Q: The target is a DUF995 domain-containing protein from a Betaproteobacteria bacterium: MLAALVVFVTPAQGELSWRSVRGADLPALFVDHELADGVHYAYQFRSDGTFTGFNMGKAIRGTWRIAGDEFCWTQPRRAAAEECFDVERSGSSIRLLRDGYEAFSAALTPVKRPSREGSPQ

The starting binder is an antibody Fv: VH: EVQLQQSGAELVKPGASVKLSCKASGYTFTSYYMHWVKQRPGRGLEWIGRIRPLTDLEKYNLKFKSKATLTVDKPSSTAYMQLSSLTSEDSAVYYCARNSPEVPSVLKYWGQGTTLTVSS VL: QAVVTQESALTTSPGETVTLTCRSSTGAVTESNEANWVQEKPRHLFTGLIGGTSNRVPGVPARFSGSLIGNKAALTITGAQTEDEAIYFCALRIPTQRVFGGGTKLTVL

Where do they meet?

A: The site mixes acidic target residues (Glu70, Asp86, Glu88, Asp99) with Arg98, Leu97 and Tyr101. Binder residues are marked HC or LC for heavy or light chain, numbered sequentially along each. All structures are predicted, and every binding outcome is computed from them rather than measured.

Q: What happens in the first trial, LC Ser32 to Gly?

A: This CDR-L1 serine rests against target Ala81 and makes a backbone hydrogen bond with target Arg98. The variant is predicted to bind more tightly and becomes the parent sequence. Glycine only grazes both, while HC Arg50 gains a salt bridge to target Glu70. Added flexibility may help the interface settle.

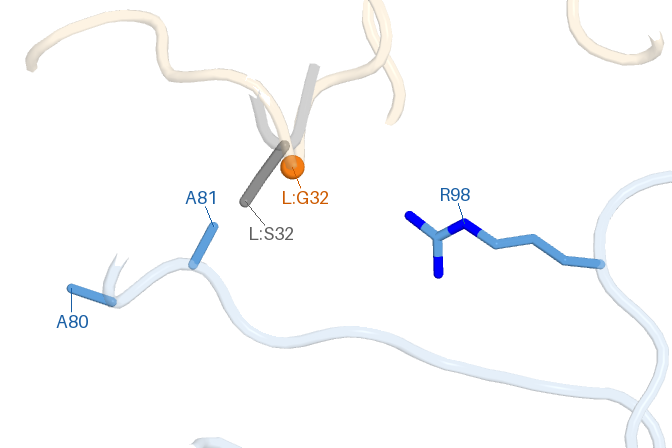
LC Ser32 (gray) to Gly (orange) is shown with target Ala80, Ala81 and Arg98 (blue). These views use one predicted model apiece and draw its polar contacts as dashes; some don't hold up in repeat predictions, and the text doesn't count them.

Q: What about HC Ser105 to Val, LC Thr30 to Phe and LC Thr96 to Arg?

A: HC Ser105 skims target Asp99, LC Thr30 skims target Ala81, and LC Thr96 lies against target Glu70 and Cys84. The combination is predicted to bind more weakly and is dropped. Valine and phenylalanine fit closer to those same partners, but arginine finds no stable contact and HC Arg50 loses target Glu70. This trial alone cannot apportion blame.

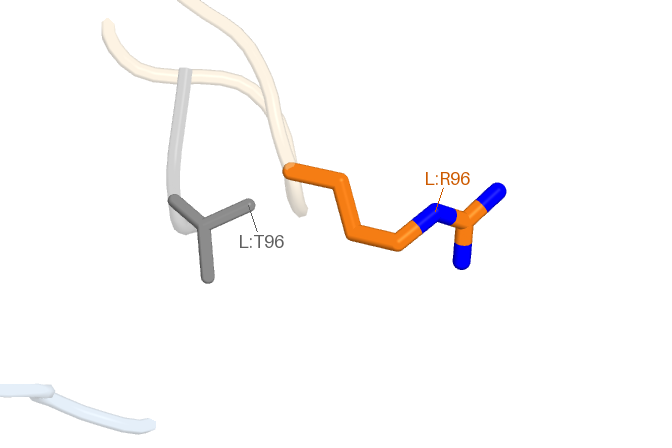
LC Thr96 to Arg is shown with the old binder overlaid on the new pose.

Q: And LC Arg93 to Tyr?

A: This CDR-L3 arginine forms a salt bridge with target Asp99 while lying against the like-charged target Arg98. With tyrosine, the Fv is predicted to bind far more weakly, so arginine stays. No reliable pose emerges, but losing the positive charge probably matters.

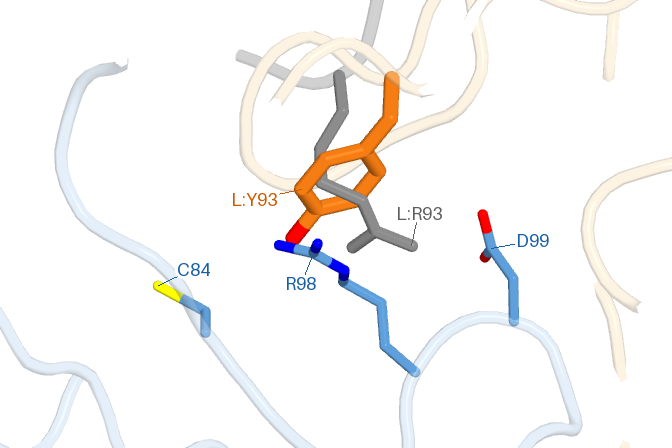
LC Arg93 to Tyr appears with target Cys84, Arg98 and Asp99.

Q: How do HC Ser105 to Val, LC Arg93 to Lys and LC Thr96 to Arg fare?

A: The serine brushes target Asp99, the arginine meets target Arg98 and Asp99, and the threonine touches target Glu70 and Cys84. The parent sequence stands, as this set is predicted to bind more weakly. Lysine loses the salt bridge yet remains near target Arg98, perhaps leaving repulsion uncompensated, and LC Arg96 lacks a steady partner.

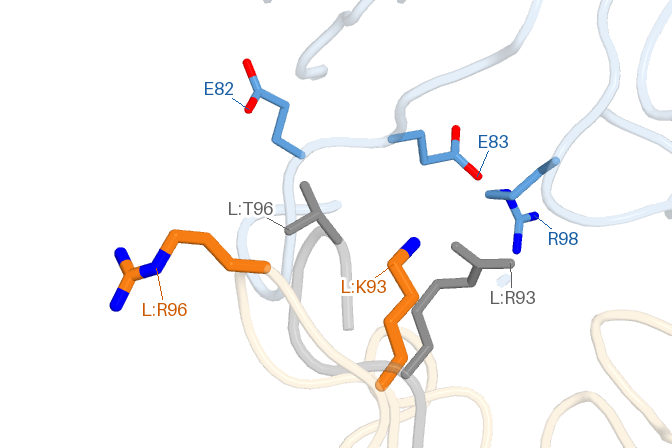
LC Arg93 to Lys and LC Thr96 to Arg are overlaid near target Glu82, Glu83 and Arg98.

Q: What of just LC Thr30 to Phe and LC Thr96 to Arg?

A: The first threonine hardly reaches target Ala81; the second contacts target Glu70 and Cys84. This pair is predicted to bind more tightly and is carried forward. Phenylalanine rests on target Ala81, while arginine forms a salt bridge with target Glu70 and hydrogen-bonds to the target Ala67 backbone. The second trial differs only by HC Val105, implicating valine in that setting.

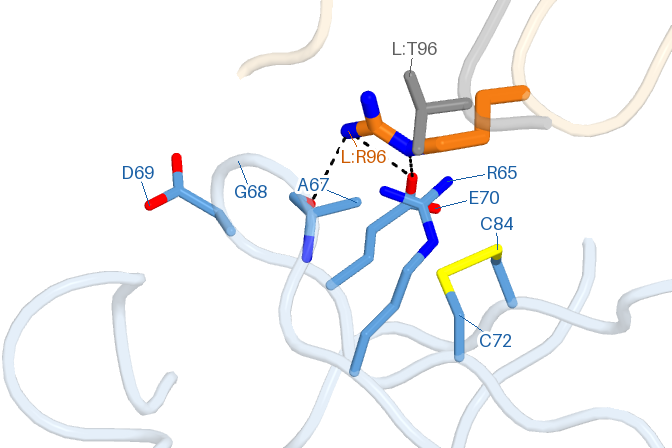
LC Thr96 to Arg appears with target Ala67, Glu70 and Cys84.

Q: And HC Leu57 to Gln, HC Pro104 to Ser and LC Arg98 to Val?

A: The leucine nestles among target Ser20, Arg22, Asp69 and Asp86, the proline meets target Tyr101, and the arginine pairs with target Asp99. Predicted to bind far more weakly, the variant is discarded. Its placement is uncertain; lost nonpolar packing and lost charge could both contribute.

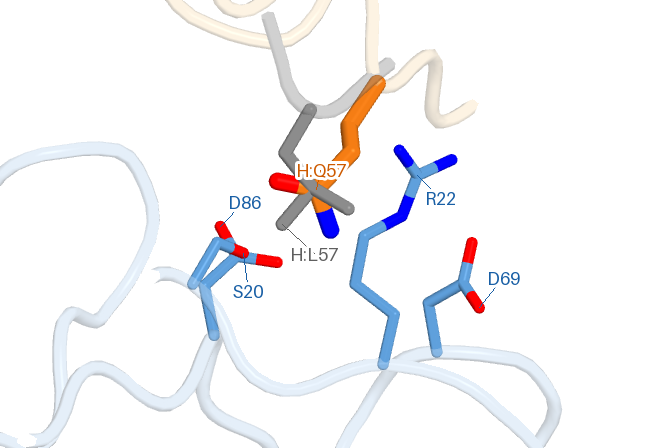
HC Leu57 to Gln appears with target Ser20, Arg22, Asp69 and Asp86.

Q: What follows from HC Leu54 to Ile with HC Asp56 to Ile?

A: These CDR-H2 residues only graze target Arg95 and Arg22, respectively. The double replacement is predicted to bind far more weakly and is not kept. It has no dependable pose, and such faint contacts do not explain the loss.

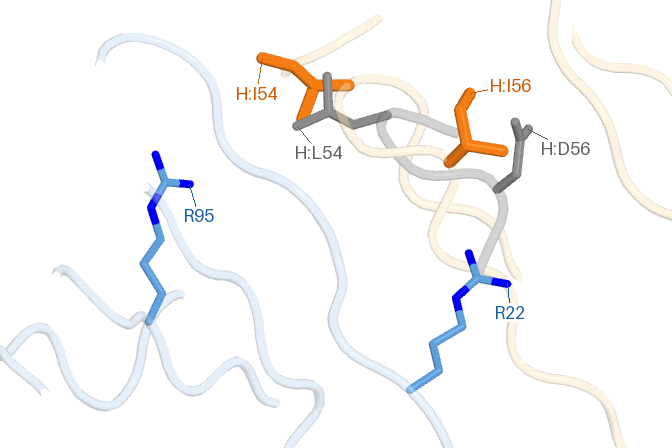
HC Leu54 to Ile and HC Asp56 to Ile appear with target Arg22 and Arg95.

Q: And HC Ser105 to Arg?

A: This CDR-H3 serine lightly touches target Asp99. The arginine version is predicted to bind far more weakly and is set aside. It reaches target Glu70 and Asp99, but the binder shifts and HC Thr55 loses target Arg19 and Ser20. The long side chain seems to gain its salt bridge at the expense of the wider fit.

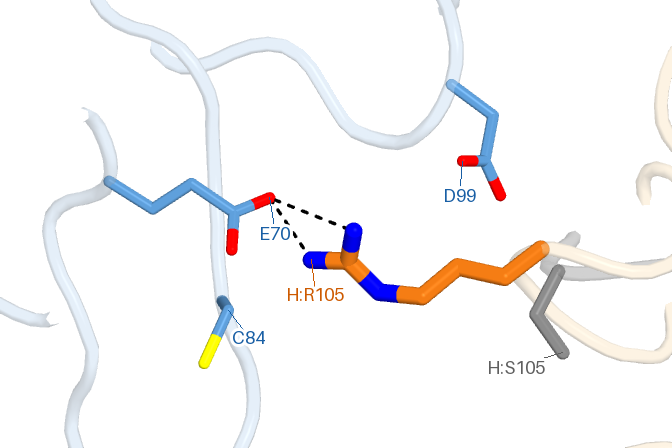
HC Ser105 to Arg is overlaid near target Glu70, Cys84 and Asp99.

Q: How about HC Leu54 to Phe?

A: The leucine just brushes target Arg95. With phenylalanine the design is predicted to bind far more weakly, so leucine remains. No trustworthy pose shows why, though the loop may depend on leucine's shape.

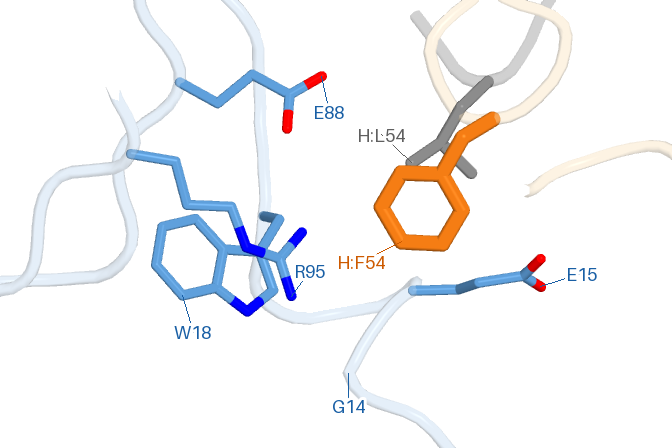
HC Leu54 to Phe appears with target Trp18, Glu88 and Arg95.

Q: And LC Arg93 to Pro?

A: The arginine still adjoins target Arg98 and pairs with target Asp99. This variant is predicted to bind far more weakly and is dropped. Its pose is unresolved; proline removes the charge and may distort the loop.

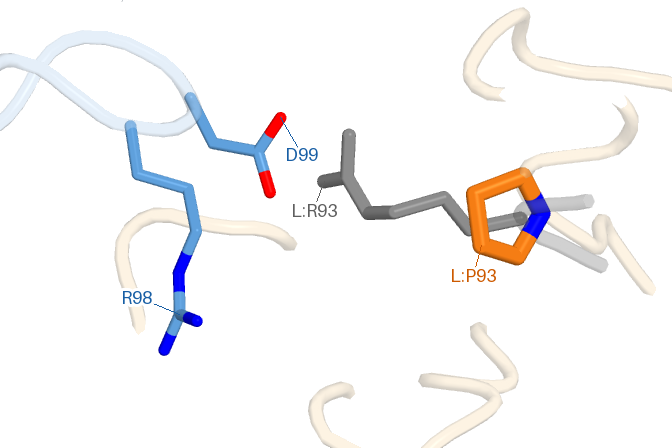
LC Arg93 to Pro appears with target Arg98 and Asp99.

Q: What about HC Arg52 to Lys, HC Lys59 to Arg and HC Asn99 to Ser?

A: The arginine and lysine form salt bridges with target Glu88 and Glu70, respectively, and the asparagine hydrogen-bonds to the target Asp99 backbone. Despite preserving charge, the trio is predicted to bind far more weakly and is rejected. No clear pose results, but side-chain geometry may matter alongside charge.

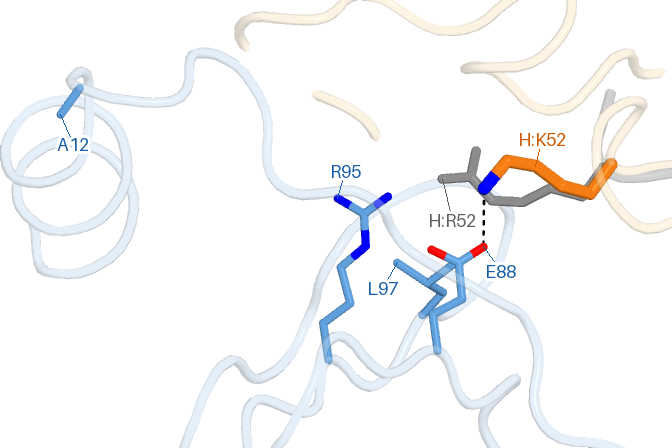
HC Arg52 to Lys appears with target Glu88, Arg95 and Leu97.

Q: And HC Tyr32 to Arg, HC Pro104 to Ile and LC Arg93 to Lys?

A: The tyrosine contacts target Pro11, the proline target Tyr101, and the arginine target Arg98 and Asp99. The parent sequence holds, since this design is predicted to bind far more weakly. It cannot be placed reliably, and the cause is not isolated.

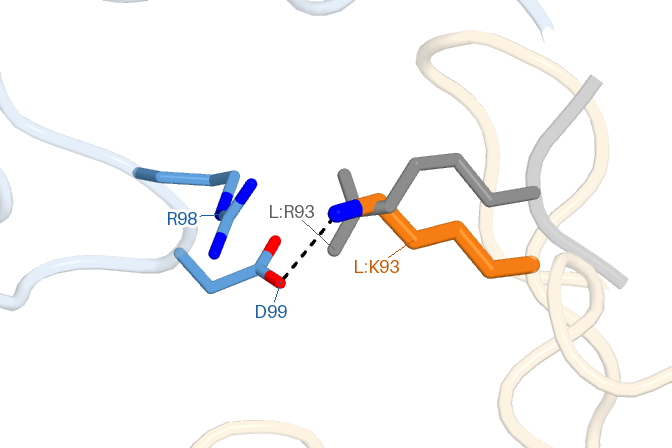
LC Arg93 to Lys appears with target Arg98 and Asp99.

Q: How do HC Asp56 to Gly, HC Pro104 to Leu and LC Phe30 to Leu compare?

A: The aspartate skims target Arg22, the proline rests on target Tyr101, and the phenylalanine on target Ala81. The result is predicted to bind more weakly and is left behind. HC Leu104 keeps its neighbor, but LC Leu30 only grazes target Ala80 and LC Arg96 loses its backbone hydrogen bond, suggesting a looser light-chain fit.

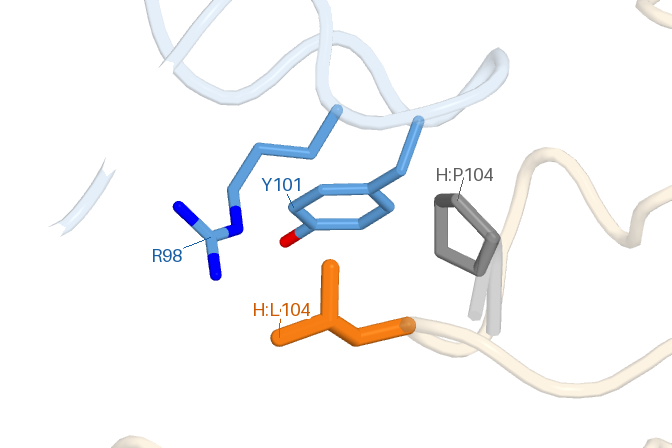
HC Pro104 to Leu is overlaid near target Arg98 and Tyr101.

Q: And HC Lys59 to Asn?

A: This CDR-H2 lysine makes a salt bridge with target Glu70. Without it, the Fv is predicted to bind far more weakly, so lysine stays. The pose is uncertain, but short, neutral asparagine presumably cannot replace that pairing.

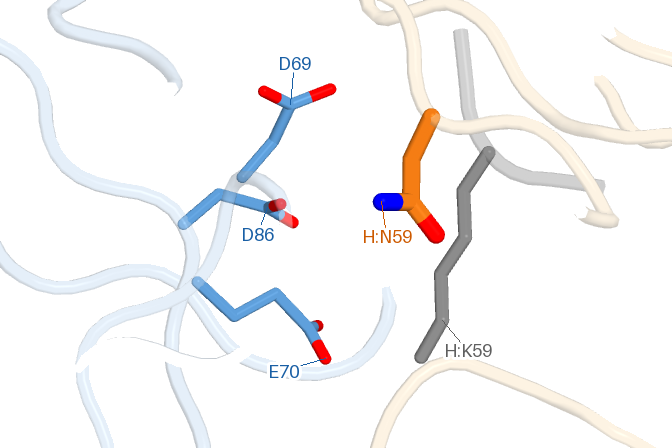
HC Lys59 to Asn appears with target Asp69, Glu70 and Asp86.

Q: What does LC Pro95 to Ser do?

A: This CDR-L3 proline has no lasting target contact. The serine variant is predicted to bind more tightly and becomes the parent sequence. Serine has no steady partner either, so contacts offer no explanation; a more relaxed loop is possible.

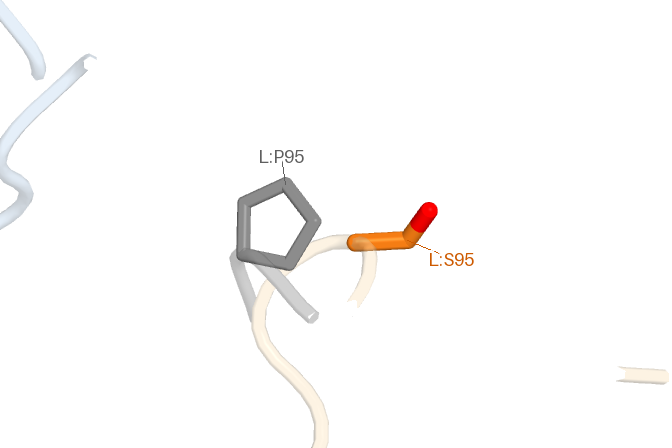
LC Pro95 to Ser is shown with the old binder overlaid on the new pose.

Q: And HC Ser105 to Val, LC Glu34 to Gly and LC Arg93 to Lys?

A: The serine grazes target Asp99 and the arginine pairs with it. The glutamate pairs with target Arg98 but also sits near that aspartate. This design is predicted to bind more tightly, and all three are kept. Valine lies against target Arg98, lysine holds the salt bridge, and HC His35 hydrogen-bonds to the target Asp99 backbone. Removing glutamate may ease repulsion and accommodate two replacements seen earlier in losing sets, though no trial isolates it.

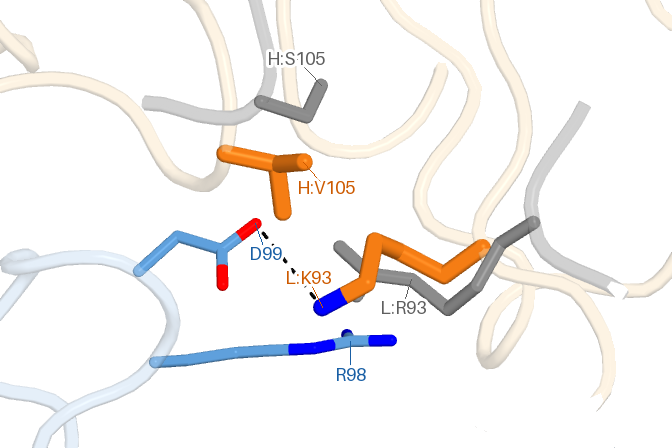
LC Arg93 to Lys and HC Ser105 to Val appear with target Arg98 and Asp99.

Q: Which design is best overall?

A: That one, with this sequence: VH: EVQLQQSGAELVKPGASVKLSCKASGYTFTSYYMHWVKQRPGRGLEWIGRIRPLTDLEKYNLKFKSKATLTVDKPSSTAYMQLSSLTSEDSAVYYCARNSPEVPVVLKYWGQGTTLTVSS VL: QAVVTQESALTTSPGETVTLTCRSSTGAVFEGNGANWVQEKPRHLFTGLIGGTSNRVPGVPARFSGSLIGNKAALTITGAQTEDEAIYFCALKISRQRVFGGGTKLTVL

It carries HC Val105 and LC Phe30, Gly32, Gly34, Lys93, Ser95 and Arg96. It is predicted to bind far more tightly than the start, with a confidently modelled interface.

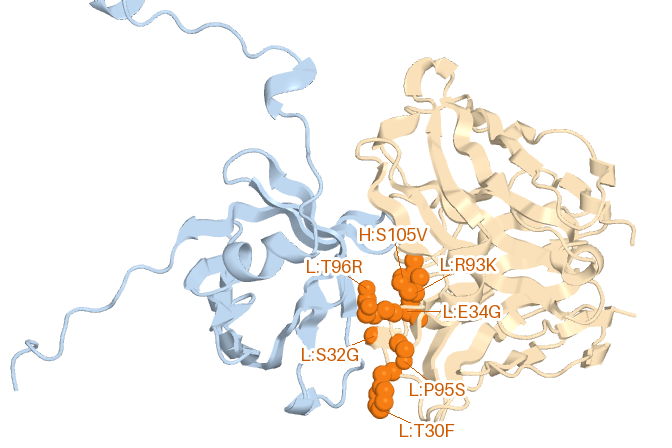
The final complex shows the target in pale blue, the binder in pale orange and changed side chains as orange spheres.

Q: What does this target want from a binder?

A: The predictions favor positive side chains facing its acids: HC Lys59 and LC Arg96 at target Glu70, HC Arg52 at target Glu88, LC Lys93 and LC Arg98 at target Asp99, and HC Arg50 among target Glu70, Asp86 and Asp99. Aromatic and nonpolar packing comes from HC Tyr33, HC Leu57, HC Pro104 and LC Phe30. The small LC Gly32 and LC Ser95 each help, whereas HC Val105 depends on its surroundings. The predictions disfavor removing the charge at HC 59 or LC 93, putting arginine at HC 105, and introducing phenylalanine at HC 54, even though the leucine there hardly meets the target.